A nanobody against a Clostridium DUF3343 protein

The target was a DUF3343 domain-containing protein from Clostridium.

Target sequence: MAYYNNDNKEYIVVFQSYNGAIYLYNKLLRERCKAEIISTPCRISAGCTQSIKFKCEYMDIVQKNLKLYNIPIKGIYEIVKSNKRFNYVKIM

Starting nanobody, numbered sequentially and not by an antibody scheme: QVQLQESGGGLVQPGGSLRLSCAASGTTISNKIMGWYRQAPGKERELVASISSVDMLNYAESVEGRFTISRDNVKNTLYLQMNSLKPEDTAMYYCRDFKRNSWGQGTQVTVSS

Co-folded model of the target and the binder:
Amino acid sequence: MAYYNNDNKEYIVVFQSYNGAIYLYNKLLRERCKAEIISTPCRISAGCTQSIKFKCEYMDIVQKNLKLYNIPIKGIYEIVKSNKRFNYVKIM
Amino acid sequence: QVQLQESGGGLVQPGGSLRLSCAASGTTISNKIMGWYRQAPGKERELVASISSVDMLNYAESVEGRFTISRDNVKNTLYLQMNSLKPEDTAMYYCRDFKRNSWGQGTQVTVSS
């Protein structure tokens, strides 16, 4: 069997519209989720937009709020670190 | 302690079908994001399919329409139904619990004529 240690992985949710990021962020604050507004990595989106970065422990809360408030997203990406580089893998 | 055990792989002809299973213990798979990855020799491991905590589905472009991810909460088992298999699908297939970053040992799928 191959098992890996549980790391505290980071994710970003990328929105279809600018207002989605702010809207979700305010909901997450009310639920005491530690989340961070960031500029969307250019590798993911041609335009400079805002996204929300969060740790894996908040994934369920993030997805719950996205569904509850019907917030349109382009996707959820896992941040994969390699030395001095960040790669982004779409997982939703 | 979380353990994931994949099974259901094997040798199959092109166009055939297989259903992979990932039995979980030490955790439940309901209400969790889970996924299937694959790794061919000499290639990086790639995401094949995922199912979110609210049952939203995501598929790699190369398998969309042919593969179906699902879970059975009673059996605590994640499935990958693979139809219309191609030689390019030959790989070791792994299930993953994203929250714990836990992986199984893999099950081999070989598609050859």

All structures and binding effects described here were computed, and would need confirming by experiment.

The first step was S50→W/R100→H. Binder S50, in CDR2, had hydrogen-bonded to the backbone of target I91, while R100, in CDR3, only grazed target N6. On this prediction, the pair weakened binding. No reliable pose emerged; tryptophan may have been too bulky to replace a serine so close to the target's backbone, though neither mutation was tested alone.

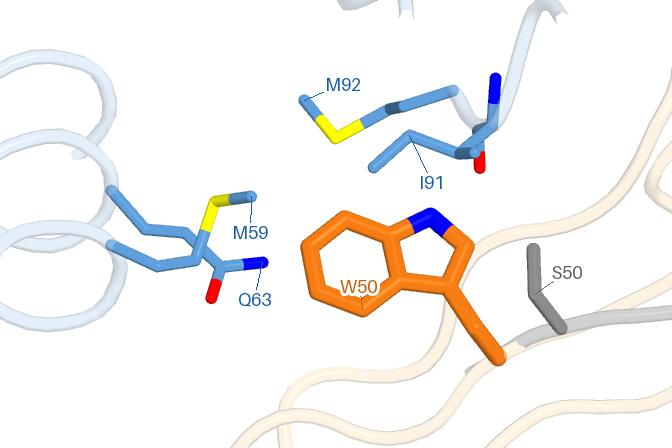
S50→W near target M59, Q63, I91 and M92, with the old side chain gray, the new one orange and target residues blue. The close-ups each come from a single predicted structure, whose polar contacts are dashed; only those that persist from model to model count as bonds in the text.

R100→G removed the side chain that brushed target N6. Carrying it, the binder was predicted to be impaired relative to the starting design. It could not be placed with confidence, and so faint a contact hardly explained the loss; glycine may have made CDR3 too flexible.

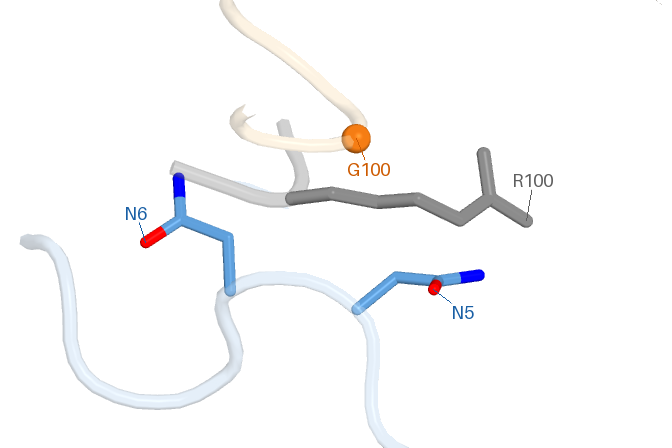
R100→G beside target N5 and N6.

S52→M replaced a CDR2 serine that hydrogen-bonded to target Q63 and lay against target M92. The computed verdict was far better binding, and this became the best design so far. Methionine reached target Q63, L66 and M92, probably filling space between helix and strand that serine could not span. In CDR1, N31 gained a backbone hydrogen bond to target Q63, K32 formed a salt bridge with target D60, and I33 exchanged target I91 for M59. Binder V54 left target K67.

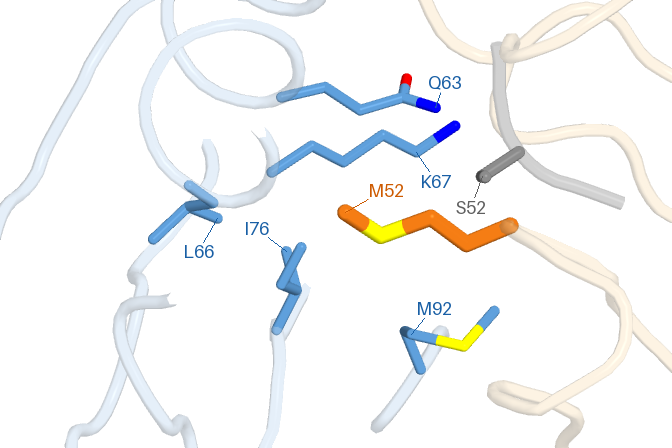
S52→M among target Q63, L66, K67, I76 and M92.

N31→E/S50→D altered binder N31, hydrogen-bonded to target Q63 and K67, and the serine bonded to the backbone of target I91. Set against the best design so far, the variant was far inferior in predicted binding. It had no dependable pose. Aspartate cannot donate a hydrogen bond as serine does and is costly to bury, but the glutamate may also have contributed.

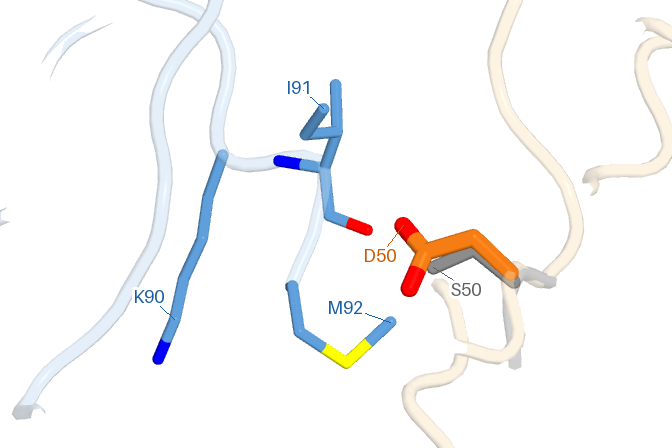
S50→D, laid onto the earlier design's pose, near target K90, I91 and M92.

F98→R changed a CDR3 residue that rested on target Y11 and I91 and hydrogen-bonded to that tyrosine through its backbone. The modelled outcome was a large loss of binding. No convincing complex formed, plausibly because a flexible, charged side chain suited this nonpolar patch poorly.

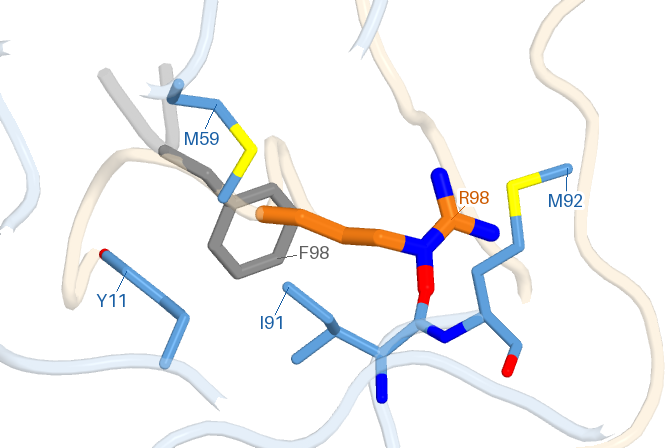
F98→R near target Y11, M59, I91 and M92.

M52→Q/L57→F replaced the methionine lying on target Q63, L66 and M92, and a leucine that skimmed target M92. By this prediction, binding became much weaker. Glutamine kept only target M92, and phenylalanine remained marginal. Binder N31, M56 and N58 lost contacts with target Q63, I73 and I91, respectively. The changes suggested that position 52 needed nonpolar character as well as length, although L57→F could not be cleared.

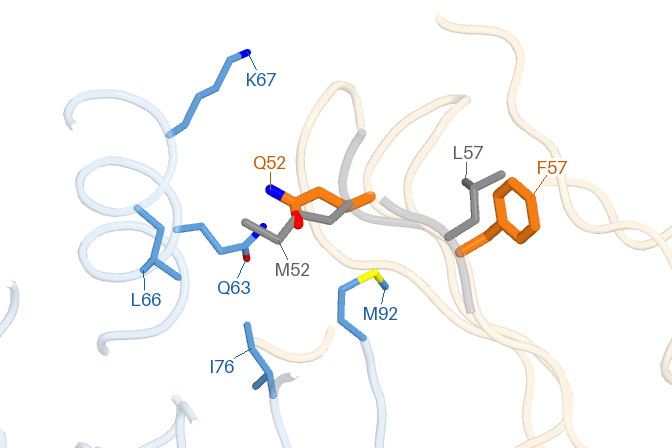
M52→Q/L57→F with target Q63, L66, K67, I76 and M92.

S50→L/F98→T removed both the hydroxyl bonded to target I91 and the ring against target Y11 and I91. With these mutations, the binder was expected to be severely impaired. Its position was uncertain, and either loss could have been responsible.

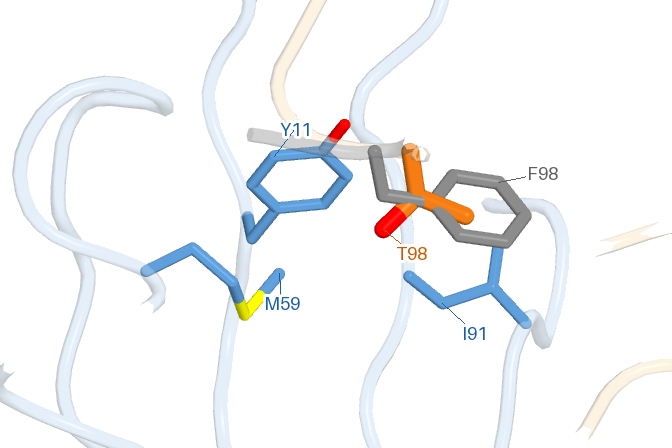
F98→T, laid onto the earlier design's pose, near target Y11, M59 and I91.

M52→S/M56→L exchanged two methionines, the first touching target Q63, L66 and M92, the second target I73 and M92. The prediction came out far worse. No trustworthy pose resulted. Undoing the earlier gain at position 52 probably explained much of this, leaving the leucine's share unknown.

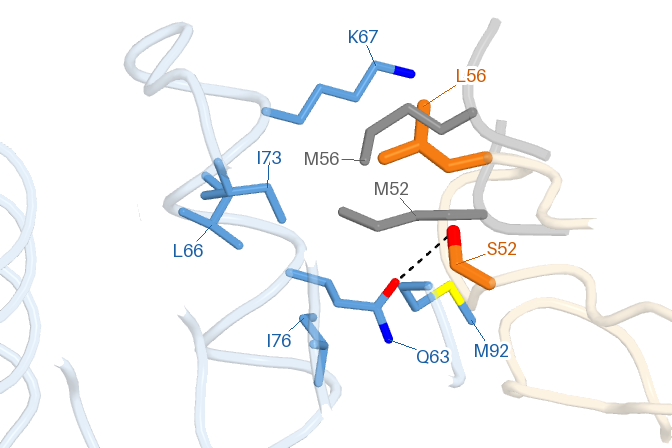
M52→S/M56→L with target Q63, L66, I73 and M92.

F98→I put a branched aliphatic group in place of the ring on target Y11 and I91. Compared with the best design so far, its computed binding was inferior. Isoleucine kept both partners and the backbone hydrogen bond, but neighboring contacts rearranged: binder L47 left target I91, and binder R96 approached the like charge of target K9. Hydrophobicity alone apparently did not substitute for a flat ring.

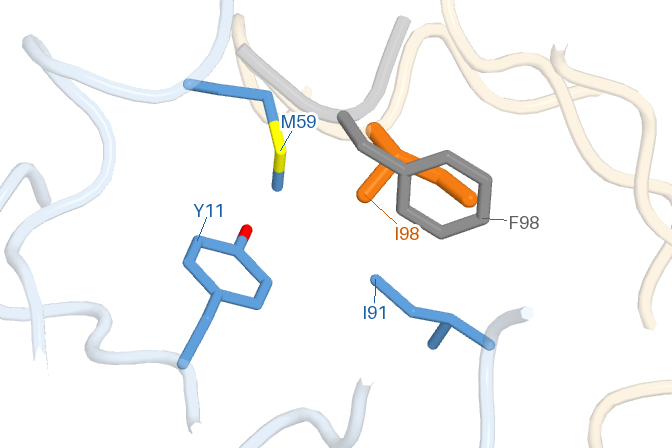
F98→I against target Y11, M59 and I91.

M56→I changed the CDR2 methionine spanning target I73 and M92. The predicted result was a loss of binding. Isoleucine touched only target M92, and binder M52 slipped off target L66. The shorter, branched side chain probably lacked the reach for target I73.

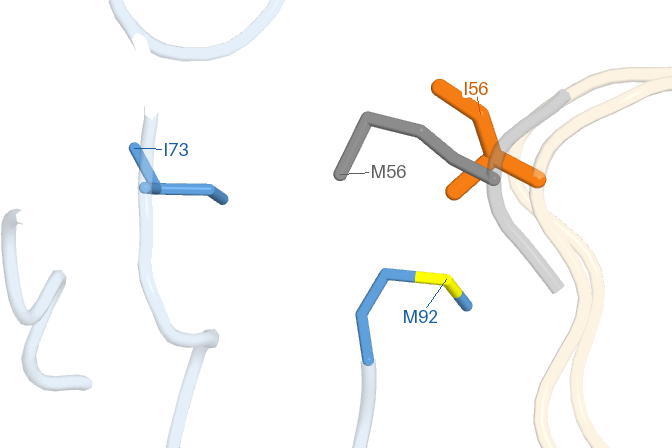
M56→I beside target I73 and M92.

N58→K replaced a CDR2 asparagine that hydrogen-bonded to the backbone of target K90 and touched target I91 and M92. On this prediction, binding grew stronger, and the mutation was kept alongside M52. Lysine gave up the hydrogen bond but lay along all three strand residues, while binder I33 regained target I91. Packing by its long hydrocarbon stem seemingly outweighed any repulsion from target K90.

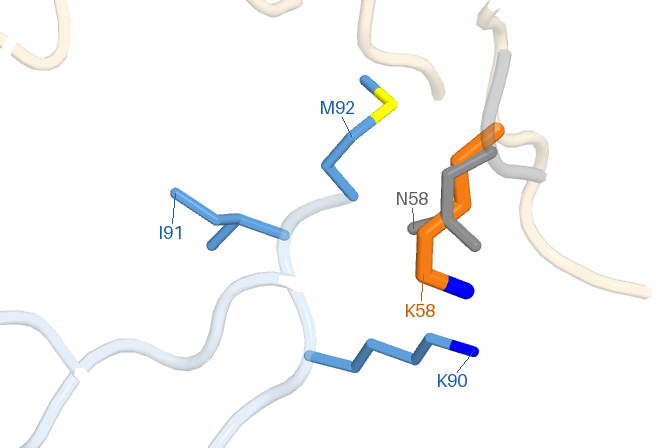
N58→K along target K90, I91 and M92.

N101→L altered a CDR3 residue resting on target K9. Bearing leucine, the binder was greatly impaired in modelled binding. The new side chain touched target Y4 as well as K9, while binder M52 lost target L66. These contacts did not explain so large a drop; a polar group may have better suited the charged surroundings.

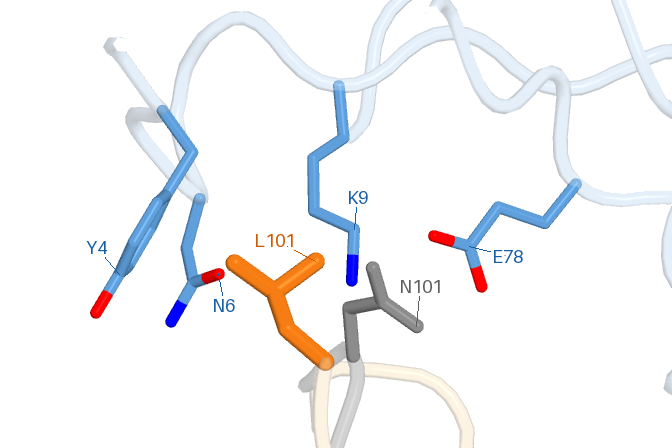
N101→L, with the old binder laid onto the new pose, near target Y4, N6, K9 and E78.

I33→R/K58→T changed the isoleucine on target M59, I91 and M92 and the lysine along target K90 to M92. The computed call was far worse. No pose could be assigned with confidence. Arginine presumably brought charge into a nonpolar cluster and threonine shortened the reach along the strand, but the effects were not separated.

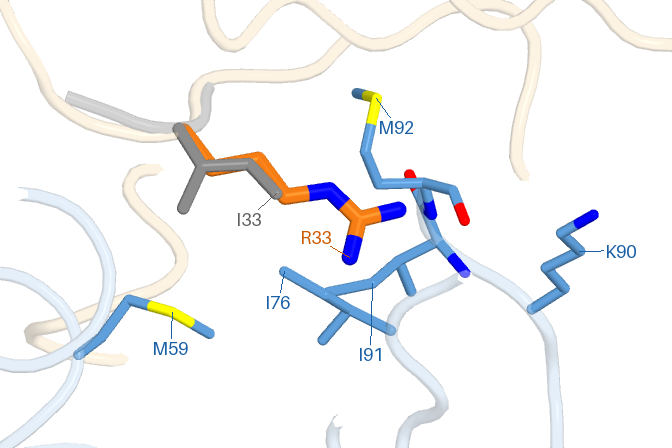
I33→R, laid onto the earlier design's pose, among target M59, I76, K90, I91 and M92.

I51→L/F98→V replaced a residue at the fringe of target M92 and the ring on target Y11 and I91. Against the best design so far, predicted binding was far inferior. The binder shifted, and valine held target I91 but lost both packing and hydrogen bond to target Y11. The salt bridge from binder K32 to target D60 also broke. Valine was probably too small, though I51→L may have played a part.

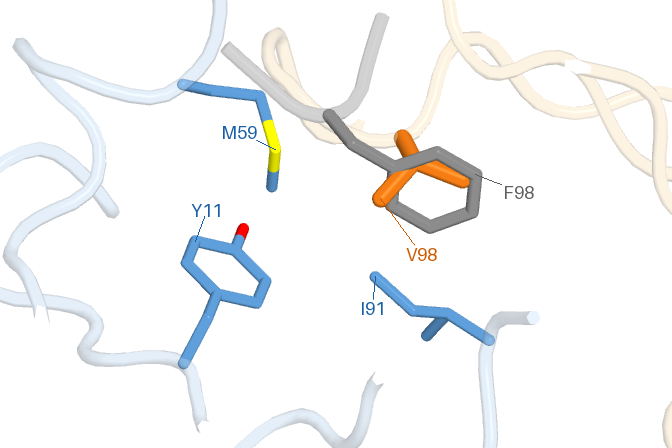
F98→V near target Y11, M59 and I91.

F98→Y added a hydroxyl to the same ring on target Y11 and I91. The computed outcome was no real change in binding, and phenylalanine stayed. Tyrosine packed against both partners without the backbone hydrogen bond. Since isoleucine had kept that bond and fared worse, the aromatic ring appeared to matter more.

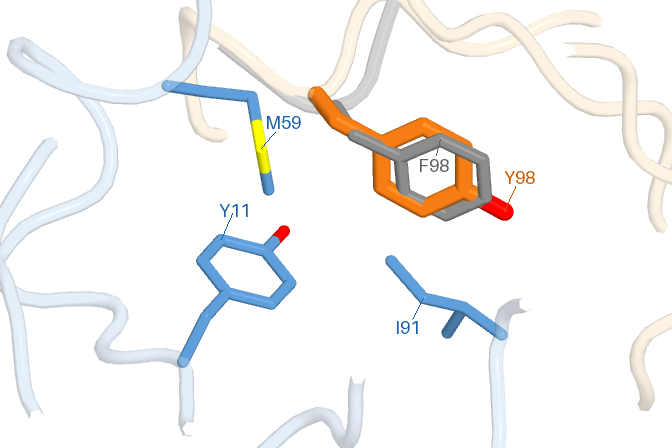
F98→Y against target Y11, M59 and I91.

I33→L/R100→S reshaped the side chain on target M59, I91 and M92 and shortened an arginine that by then had no lasting target contact. The pair was predicted to strengthen binding, and both were carried forward. Leucine kept all three partners and added a backbone hydrogen bond to target Q63, while serine made no stable contact. Binder K99 gained target M59, and binder M52 lost target L66, evidently a dispensable contact. A better fit at position 33 was plausible, but neither mutation could be credited alone.

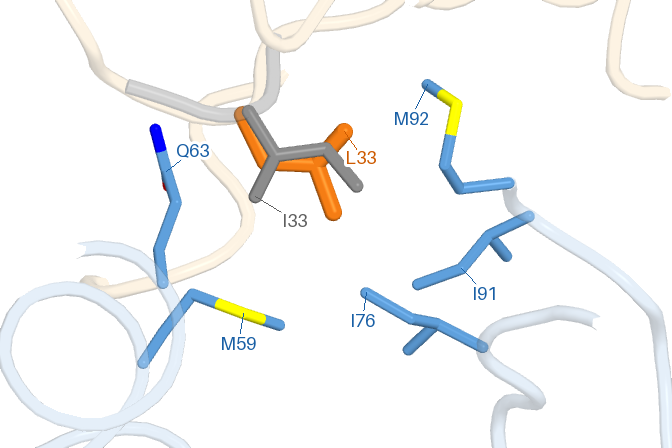
I33→L among target M59, Q63, I76, I91 and M92.

I29→V/K99→S changed a CDR1 residue without a regular target partner and a CDR3 lysine that lay on target E57, M59 and D60, forming a salt bridge with the last. Carrying both, the binder was essentially unchanged in predicted binding, and neither was adopted. Valine stayed out of contact, while serine touched target M59 and hydrogen-bonded to target D60, perhaps compensating for the salt bridge.

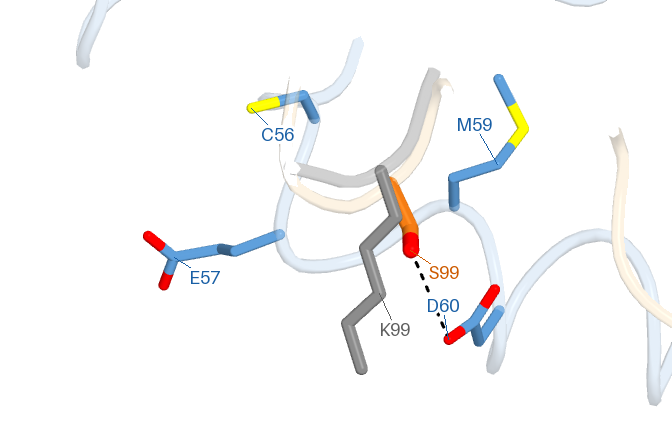
K99→S beside target C56, E57, M59 and D60.

R96→N removed a CDR3 arginine that formed a salt bridge with target E78 while sitting near the like charge of target K9. The predicted outcome was a large loss of binding. Asparagine merely grazed target K9, suggesting that the salt bridge had been worth much more than relief from the repulsion.

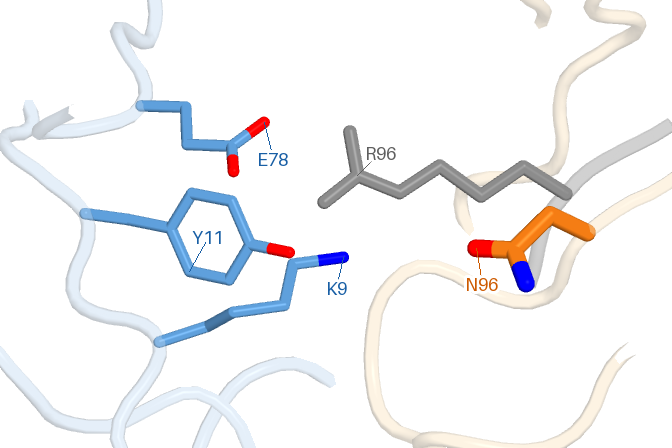
R96→N near target K9, Y11 and E78.

The best design overall carried I33→L/S52→M/N58→K/R100→S. It had a confidently modelled interface and was predicted to bind far better than the starting nanobody.

Final sequence: QVQLQESGGGLVQPGGSLRLSCAASGTTISNKLMGWYRQAPGKERELVASIMSVDMLKYAESVEGRFTISRDNVKNTLYLQMNSLKPEDTAMYYCRDFKSNSWGQGTQVTVSS

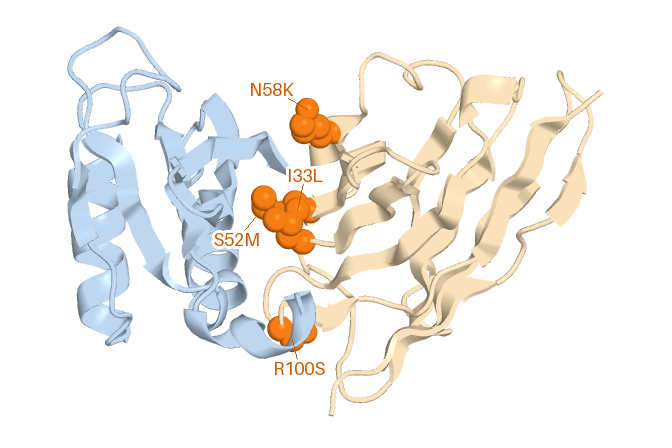
The final complex, with the target pale blue, the binder pale orange and side chains that differ from the start as orange spheres.

The predictions favored a binder that covered target I91 and M92 and their neighbors with well-shaped nonpolar surface. On the binder, that meant long, unbranched methionines at 52 and 56, the stem of lysine at 58, an aliphatic residue such as leucine at 33, and phenylalanine or tyrosine at 98. Around this core they favored arginine at 96 to pair with target E78, asparagine over leucine at 101 and, on evidence from paired mutations only, a small serine at 50 to bond with the target's backbone. Serine appeared acceptable at 99 and 100. They argued against glycine at 100, shortening either methionine, giving up the ring at 98 or the salt bridge at 96, and placing charged groups within the nonpolar patch.